A site built from helices that expose aliphatic and aromatic side chains among charged ones poses a problem of shape and solvation: a binder has to cover the greasy surface while leaving nearby polar groups either a partner or access to water. The target here, centromere protein S from Anthozoa, presented such a site. All structures and binding outcomes below came from computational prediction, and none was measured.

Target sequence: MASDEEQDSEYETLAYQQRIKAALHYTVGRICEQIEIENGMQYSRQFIAALTETTYRQCESFAVDLELFAKHAKRTTINRDDVQLLARKSPALAKHIKSLSDEIAATNEAEKANKKTKRAKTKTKEQEENESNNETA

Starting binder sequence: MDSDLRGLSREEIIEFLINRLFLDVFVRELLRASRSIVKENSGSGERDREELIERLEEIVRRDFV

Computed backbone of the complex, before any changes:
Amino acid sequence: MASDEEQDSEYETLAYQQRIKAALHYTVGRICEQIEIENGMQYSRQFIAALTETTYRQCESFAVDLELFAKHAKRTTINRDDVQLLARKSPALAKHIKSLSDEIAATNEAEKANKKTKRAKTKTKEQEENESNNETA
Amino acid sequence: MDSDLRGLSREEIIEFLINRLFLDVFVRELLRASRSIVKENSGSGERDREELIERLEEIVRRDFV
């Protein structure tokens, strides 16, 4: 009877994995269609399936690495530095991740400035001028 | 948004990578690097899926790992 709960959890995990794989297959297929139009390529169904599986397997490997990076640093959370480390060998991924990180940082600064009451004249005494942007961060 | 991926299961991390981090960039780079595989596959009869995966994983190890 104790194994029923374990089996139910295993089935839920497998179902989630299948949903992720199906969504990935659809998205990969759409990317392939776009490139077929742009570049005159044709991709067979077997190639698209292989590409999908390879992509999923690499995402699994990356997820394992992110967990290990956080665990090695004695954290329970994965952070931007972990993701940057993950992408270090691919210039395209590293550039993409940096762009996302910069975009998130800019959004967070805008939200903080907004919350900080734009009229904040309480200019902190230690503003140190080098807080030329919104200082928190 | 807090930017940390706190408390996520393995599958949630995979989904995050697919939806937020990898969506176009990884797949497009892999497609670009695999152009010769595609031409071979269309020219002489379709390779087995497992053989295609093996070839693609070689490219992944070269360019992404």

The binder was a three-helix minibinder of 65 residues. Each mutant was made from the running best, initially this starting design.

The binder bearing Ser34 to Glu, Ile53 to Tyr and Leu56 to Gly was predicted to underperform the running best by a wide margin. In helix 3, Leu56 had rested against target Phe47, Ala50, Leu51 and Thr54, and Ile53 against target Ala50 and Glu53, while Ser34 in helix 2 had only grazed target Phe47. The mutant could not be placed reliably, so its contacts were unknown. Glycine plausibly removed packing and loosened the helix, though no mutation was isolated.

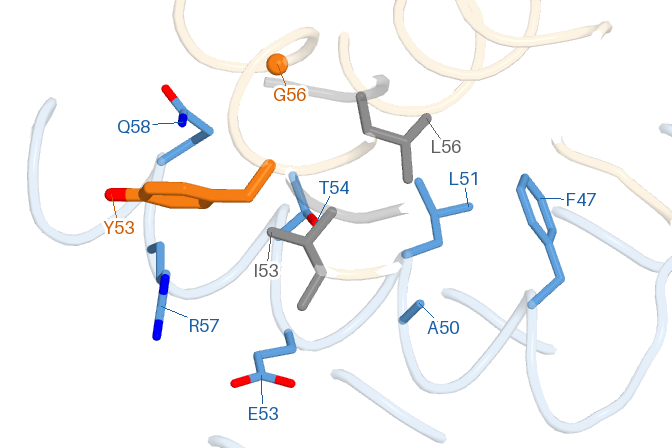
Ile53 to Tyr and Leu56 to Gly near target Phe47, Ala50 and Glu53, with old side chains gray, new ones orange and target residues blue. Only one of the repeated predictions is pictured each time, with dashes for its possible hydrogen bonds; the text counts only contacts that most of the models share.

When Ile14 to Met, Glu29 to Asp and Glu57 to Gly were made, the binder was predicted to bind worse. Met14 in helix 1 kept the contacts with target Tyr56, Cys59 and Glu60. The shorter Asp29 in helix 2 scarcely reached target Ala92, and Gly57 in helix 3 gave up a salt bridge to target Arg57. Either loss could have contributed.

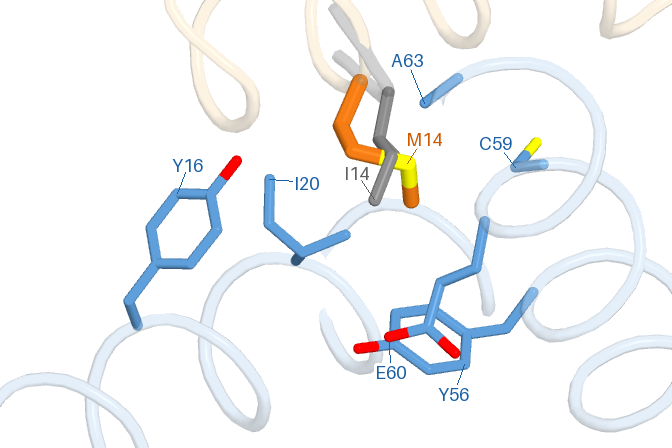
Ile14 to Met beside target Tyr56, Cys59 and Glu60.

Against the target, Ser3 to Val, Val25 to Glu and Arg49 to Val made for a better predicted binder. Ser3, in the N-terminal loop, had lacked a steady partner. Now the backbones of binder Val3 and Leu5 hydrogen-bonded to those of target Ile78 and Thr76, respectively. Glu25 in helix 2 kept target Leu93 and His96 but left Ala92, and Val49 in helix 3 added target Gln46 to Ala49 and Ala50. The new backbone pairing may have outweighed the hydrogen bonds lost by binder Glu46. All three mutations were carried forward.

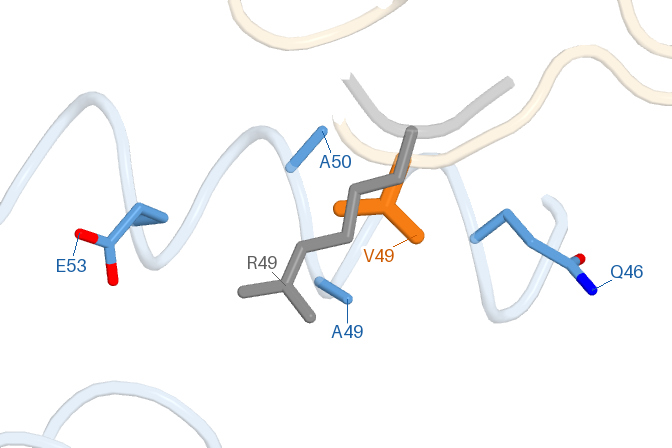
Arg49 to Val beside target Gln46, Ala49 and Ala50.

Introducing Asp4 to Met and Leu17 to Phe lowered the binder's predicted affinity. Loop position 4 touched target Thr77 with either side chain. In helix 1, Leu17 had nestled among target Cys59, Phe62, Ala63 and Leu66, whereas Phe17 retained only Phe62 and Leu66, suggesting that a flat ring fitted this patch less well.

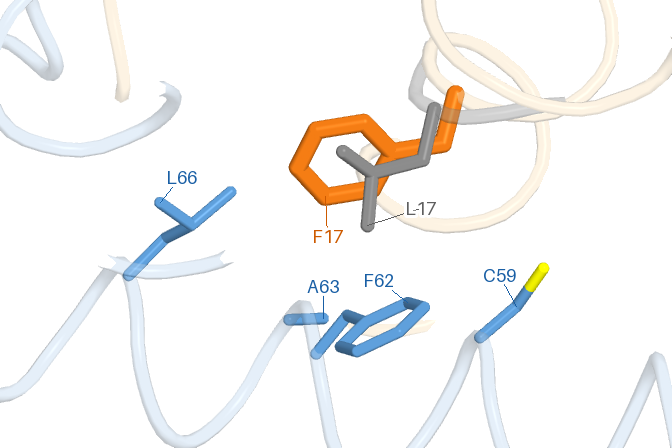
Leu17 to Phe among target Cys59, Phe62, Ala63 and Leu66.

In comparison to the running best, the binder carrying Arg28 to Gln, Leu52 to Ile and Phe64 to Tyr showed a loss of predicted affinity. Arg28 in helix 2 had lain along target Ile31 and Ile35, with a hydrogen bond to target Gln34 and a salt bridge to Glu38. The shorter, neutral glutamine merely brushed the isoleucines. In helix 3, Ile52 kept its partners, while Tyr64 held target Ser90 but lost Leu93. Removing the arginine was a plausible cause, but was not tested alone.

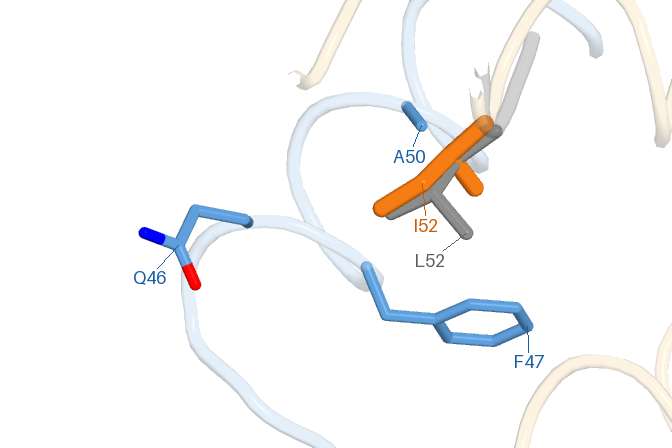
Leu52 to Ile beside target Gln46, Phe47 and Ala50.

The binder bearing Ile14 to Leu and Leu17 to Phe underperformed the running best in the prediction. Leu14 lost target Tyr56, Phe17 lost target Ala63 and Leu66, and binder Arg10 and Ile18 also shed packing. Helix 1 appeared to sit less snugly, although both replacements were hydrophobic.

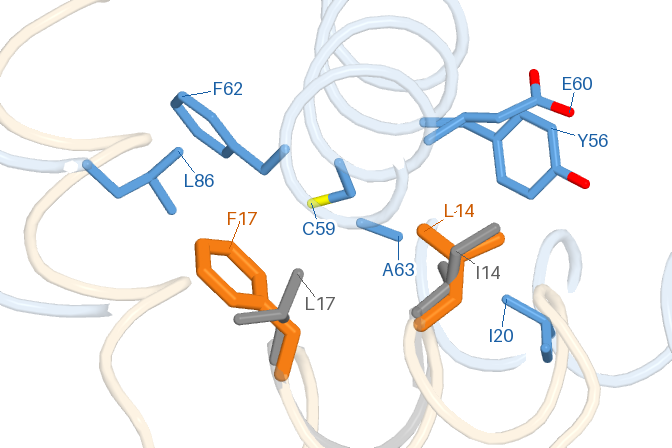
Ile14 to Leu and Leu17 to Phe near target Tyr56, Cys59, Phe62 and Ala63.

With Phe22 to Ala and Leu56 to Ser, the binder was expected to bind far worse. Phe22, in the loop after helix 1, had leaned on target Phe62 and Leu93, but alanine only skimmed target Leu100. Ser56 kept target Thr54 and lost Phe47, Ala50 and Leu51. Both mutations withdrew nonpolar bulk from hydrophobic patches, a likely explanation for the large loss.

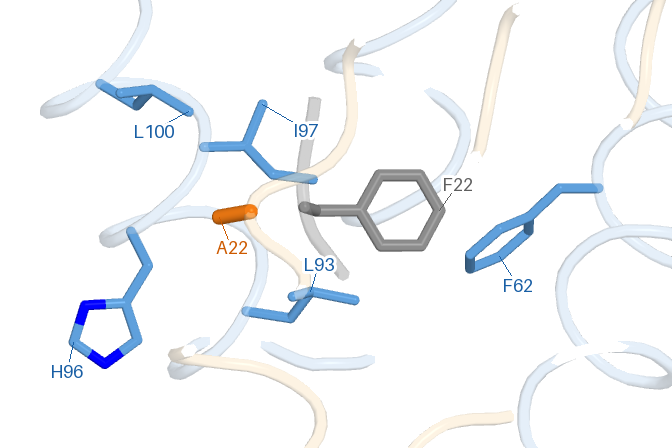
Phe22 to Ala near target Phe62, Leu93 and Leu100.

Leu31 to Phe and Phe64 to Tyr made for a far worse predicted binder against this target. Binder Leu31 in helix 2 had fitted among target Cys32, Ile35, Tyr43, Phe47 and Leu51, and the larger ring lost Cys32 and Leu51. Tyr64 this time kept both target Ser90 and Leu93. The changes hinted at a poor fit at position 31 but did not explain the size of the drop.

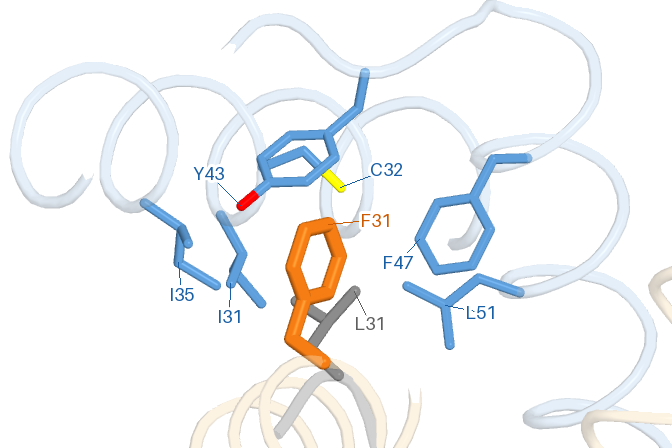
Leu31 to Phe among target Cys32, Ile35, Tyr43, Phe47 and Leu51.

Introducing Leu21 to Val and Glu57 to Asp kept the predicted affinity about the same. At the end of helix 1, Val21 traded target Val83 for Ile97 and preserved the backbone hydrogen bond to target His96. Asp57 maintained the salt bridge to target Arg57 and added a hydrogen bond to target Thr54. Shorter side chains of similar chemistry seemed tolerable here, but neither was carried forward.

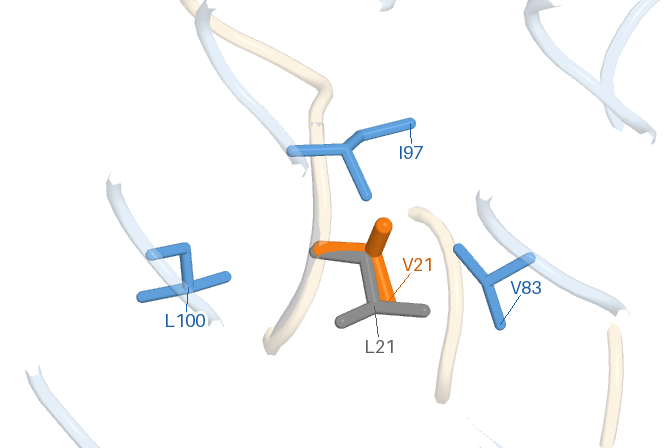
Leu21 to Val near target Val83, Ile97 and Leu100.

Compared with the running best, the binder carrying Ile14 to Tyr, Leu17 to His and Ile18 to Ala showed a loss of computed affinity. These helix 1 positions had covered target Leu24 and a stretch from target Tyr56 to Leu66, and none now held a steady contact. The binder shifted, and its N-terminal backbone pairing came apart. The aliphatic face of helix 1 probably helped to position that loop.

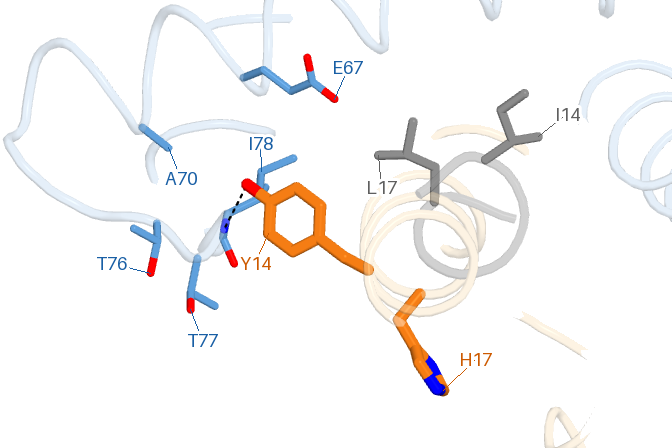
Ile14 to Tyr and Leu17 to His, with the old binder overlaid on the new pose and target Glu67, Ala70, Thr76, Thr77 and Ile78 drawn.

The binder bearing Leu17 to Arg and Leu31 to Phe was predicted to underperform the running best. Arg17 found no lasting partner, consistent with the cost of burying a charge in the leucine's nonpolar patch. The pose again shifted and lost the backbone bonds to target Thr76 and Ile78. Phe31 retained all of Leu31's partners here, so the ring could be accommodated in at least one arrangement.

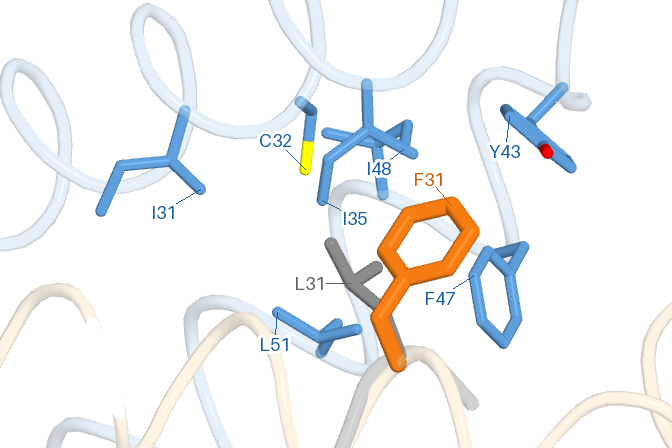
Leu31 to Phe with target Cys32, Ile35, Tyr43, Phe47 and Leu51.

When Phe22 to Met and Ile53 to Lys were made, modelled binding was worse. Met22 still reached target Phe62 and Leu93. Lys53 kept the isoleucine's partners and gained a salt bridge to target Glu53, but it also approached target Arg57, while binder Glu50 came near target Glu53. Repulsion between like charges may have offset the new bridge, or flexible methionine may have substituted poorly for the ring.

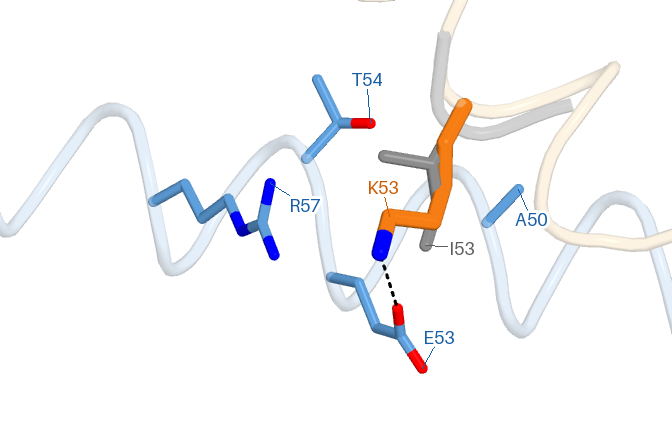
Ile53 to Lys beside target Ala50, Glu53, Thr54 and Arg57.

Against the target, Leu17 to Phe and Ser34 to Asn made for a much poorer binder in the prediction. No dependable pose emerged, so contacts could not explain the result. Earlier Phe17 mutants had suffered less, and the earlier mutant that could not be placed had also enlarged Ser34. That serine may have needed to stay small, despite its faint contact with target Phe47.

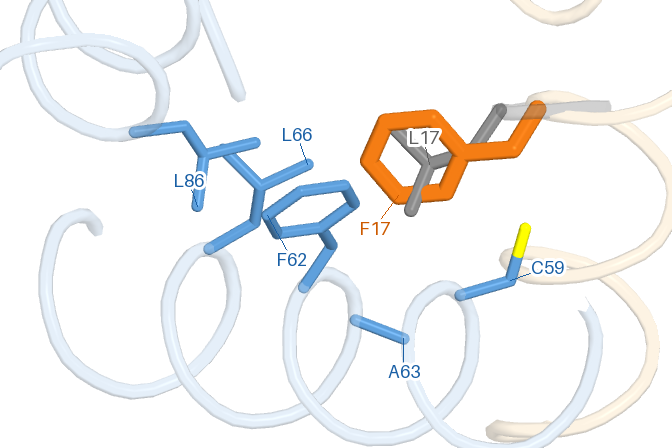
Leu17 to Phe with target Cys59, Phe62, Ala63, Leu66 and Leu86.

Introducing Leu30 to Ile and Val38 to Tyr into helix 2 lowered the computed affinity. Ile30 stayed against target Leu51. Tyr38 kept target Met41 and Tyr43 and gained a hydrogen bond to the backbone of target Gln42, but lost target Phe47. The added polar contact may have been a poor exchange for that hydrophobic packing.

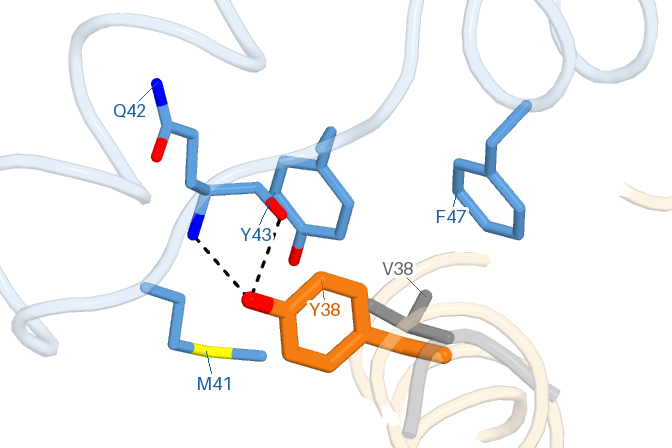
Val38 to Tyr beside target Met41, Gln42, Tyr43 and Phe47.

In comparison to the running best, the binder carrying Ile13 to Leu, Ile14 to Val and Phe26 to Val showed a large loss of predicted affinity. In helix 1, Leu13 kept target Ala63 and Glu67, and Val14 likewise kept its partners. Phe26 in helix 2 had pressed against target Thr55 and Gln58, whereas valine hardly reached the target, and binder Arg28 and Glu29 lost contacts too. The missing ring was the likeliest cause, though not an isolated one.

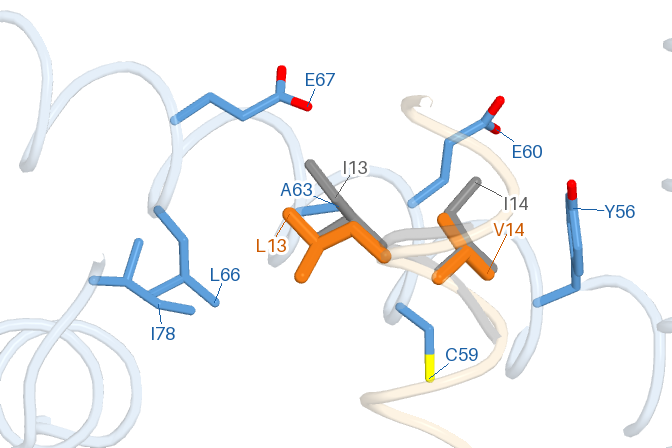
Ile14 to Val and Ile13 to Leu near target Tyr56, Cys59, Ala63 and Glu67.

The binder bearing Leu17 to Ile and Asn41 to Asp was predicted to outperform the running best. Ile17 retained target Cys59, Phe62, Ala63 and Leu66, and Asp41 in helix 2 retained the hydrogen bond to target Ser44. Elsewhere, binder Met1 gained target Leu100, binder Phe22 gained target Leu86, and binder Phe26 gained target Phe62. Isoleucine may have let its neighbors settle, or the carboxylate may have accepted the hydrogen bond better, but the contacts did not distinguish these ideas. Both mutations were kept.

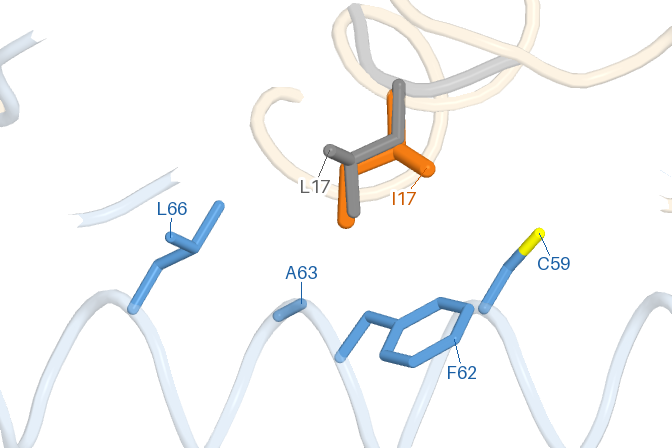
Leu17 to Ile among target Cys59, Phe62, Ala63 and Leu66.

That mutant was the best design overall, combining Ser3 to Val, Leu17 to Ile, Val25 to Glu, Asn41 to Asp and Arg49 to Val. It was predicted to bind better than the start, with a confidently modelled interface.

Final binder sequence: MDVDLRGLSREEIIEFIINRLFLDEFVRELLRASRSIVKEDSGSGERDVEELIERLEEIVRRDFV

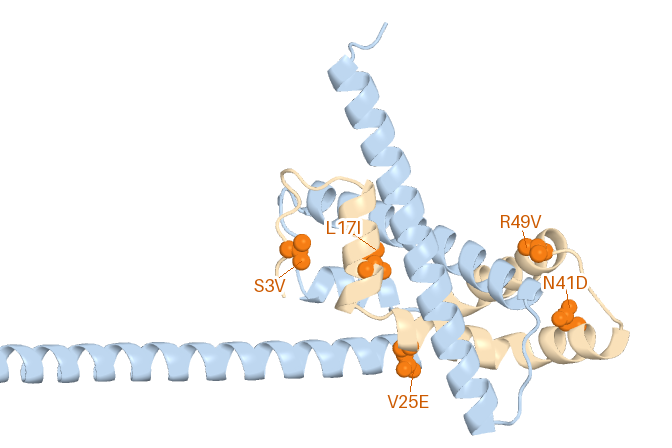
The final complex, with the target pale blue, the binder pale orange and side chains that differ from the start as orange spheres.

Because mutations always came in groups, preferences at single positions remained inferences. The predictions favored aliphatic side chains at binder positions 14, 17 and 18, with isoleucine or leucine at 17 facing target Phe62 and its neighbors. They also favored binder Leu31, Val38 and Leu56 around target Phe47, and binder Phe22 and Phe26 against target Phe62 and Leu93. Around this hydrophobic core, the favored design paired its N-terminal backbone with target Thr76 and Ile78, and offered Arg28 to target Glu38, Asp41 to target Ser44 and an acid at position 57 to target Arg57. The predictions disfavored mutants with a ring or positive charge at binder position 17, larger side chains at 31, 34 or 38, small ones at 22, 26 or 56, or a lysine at 53 close to target Arg57.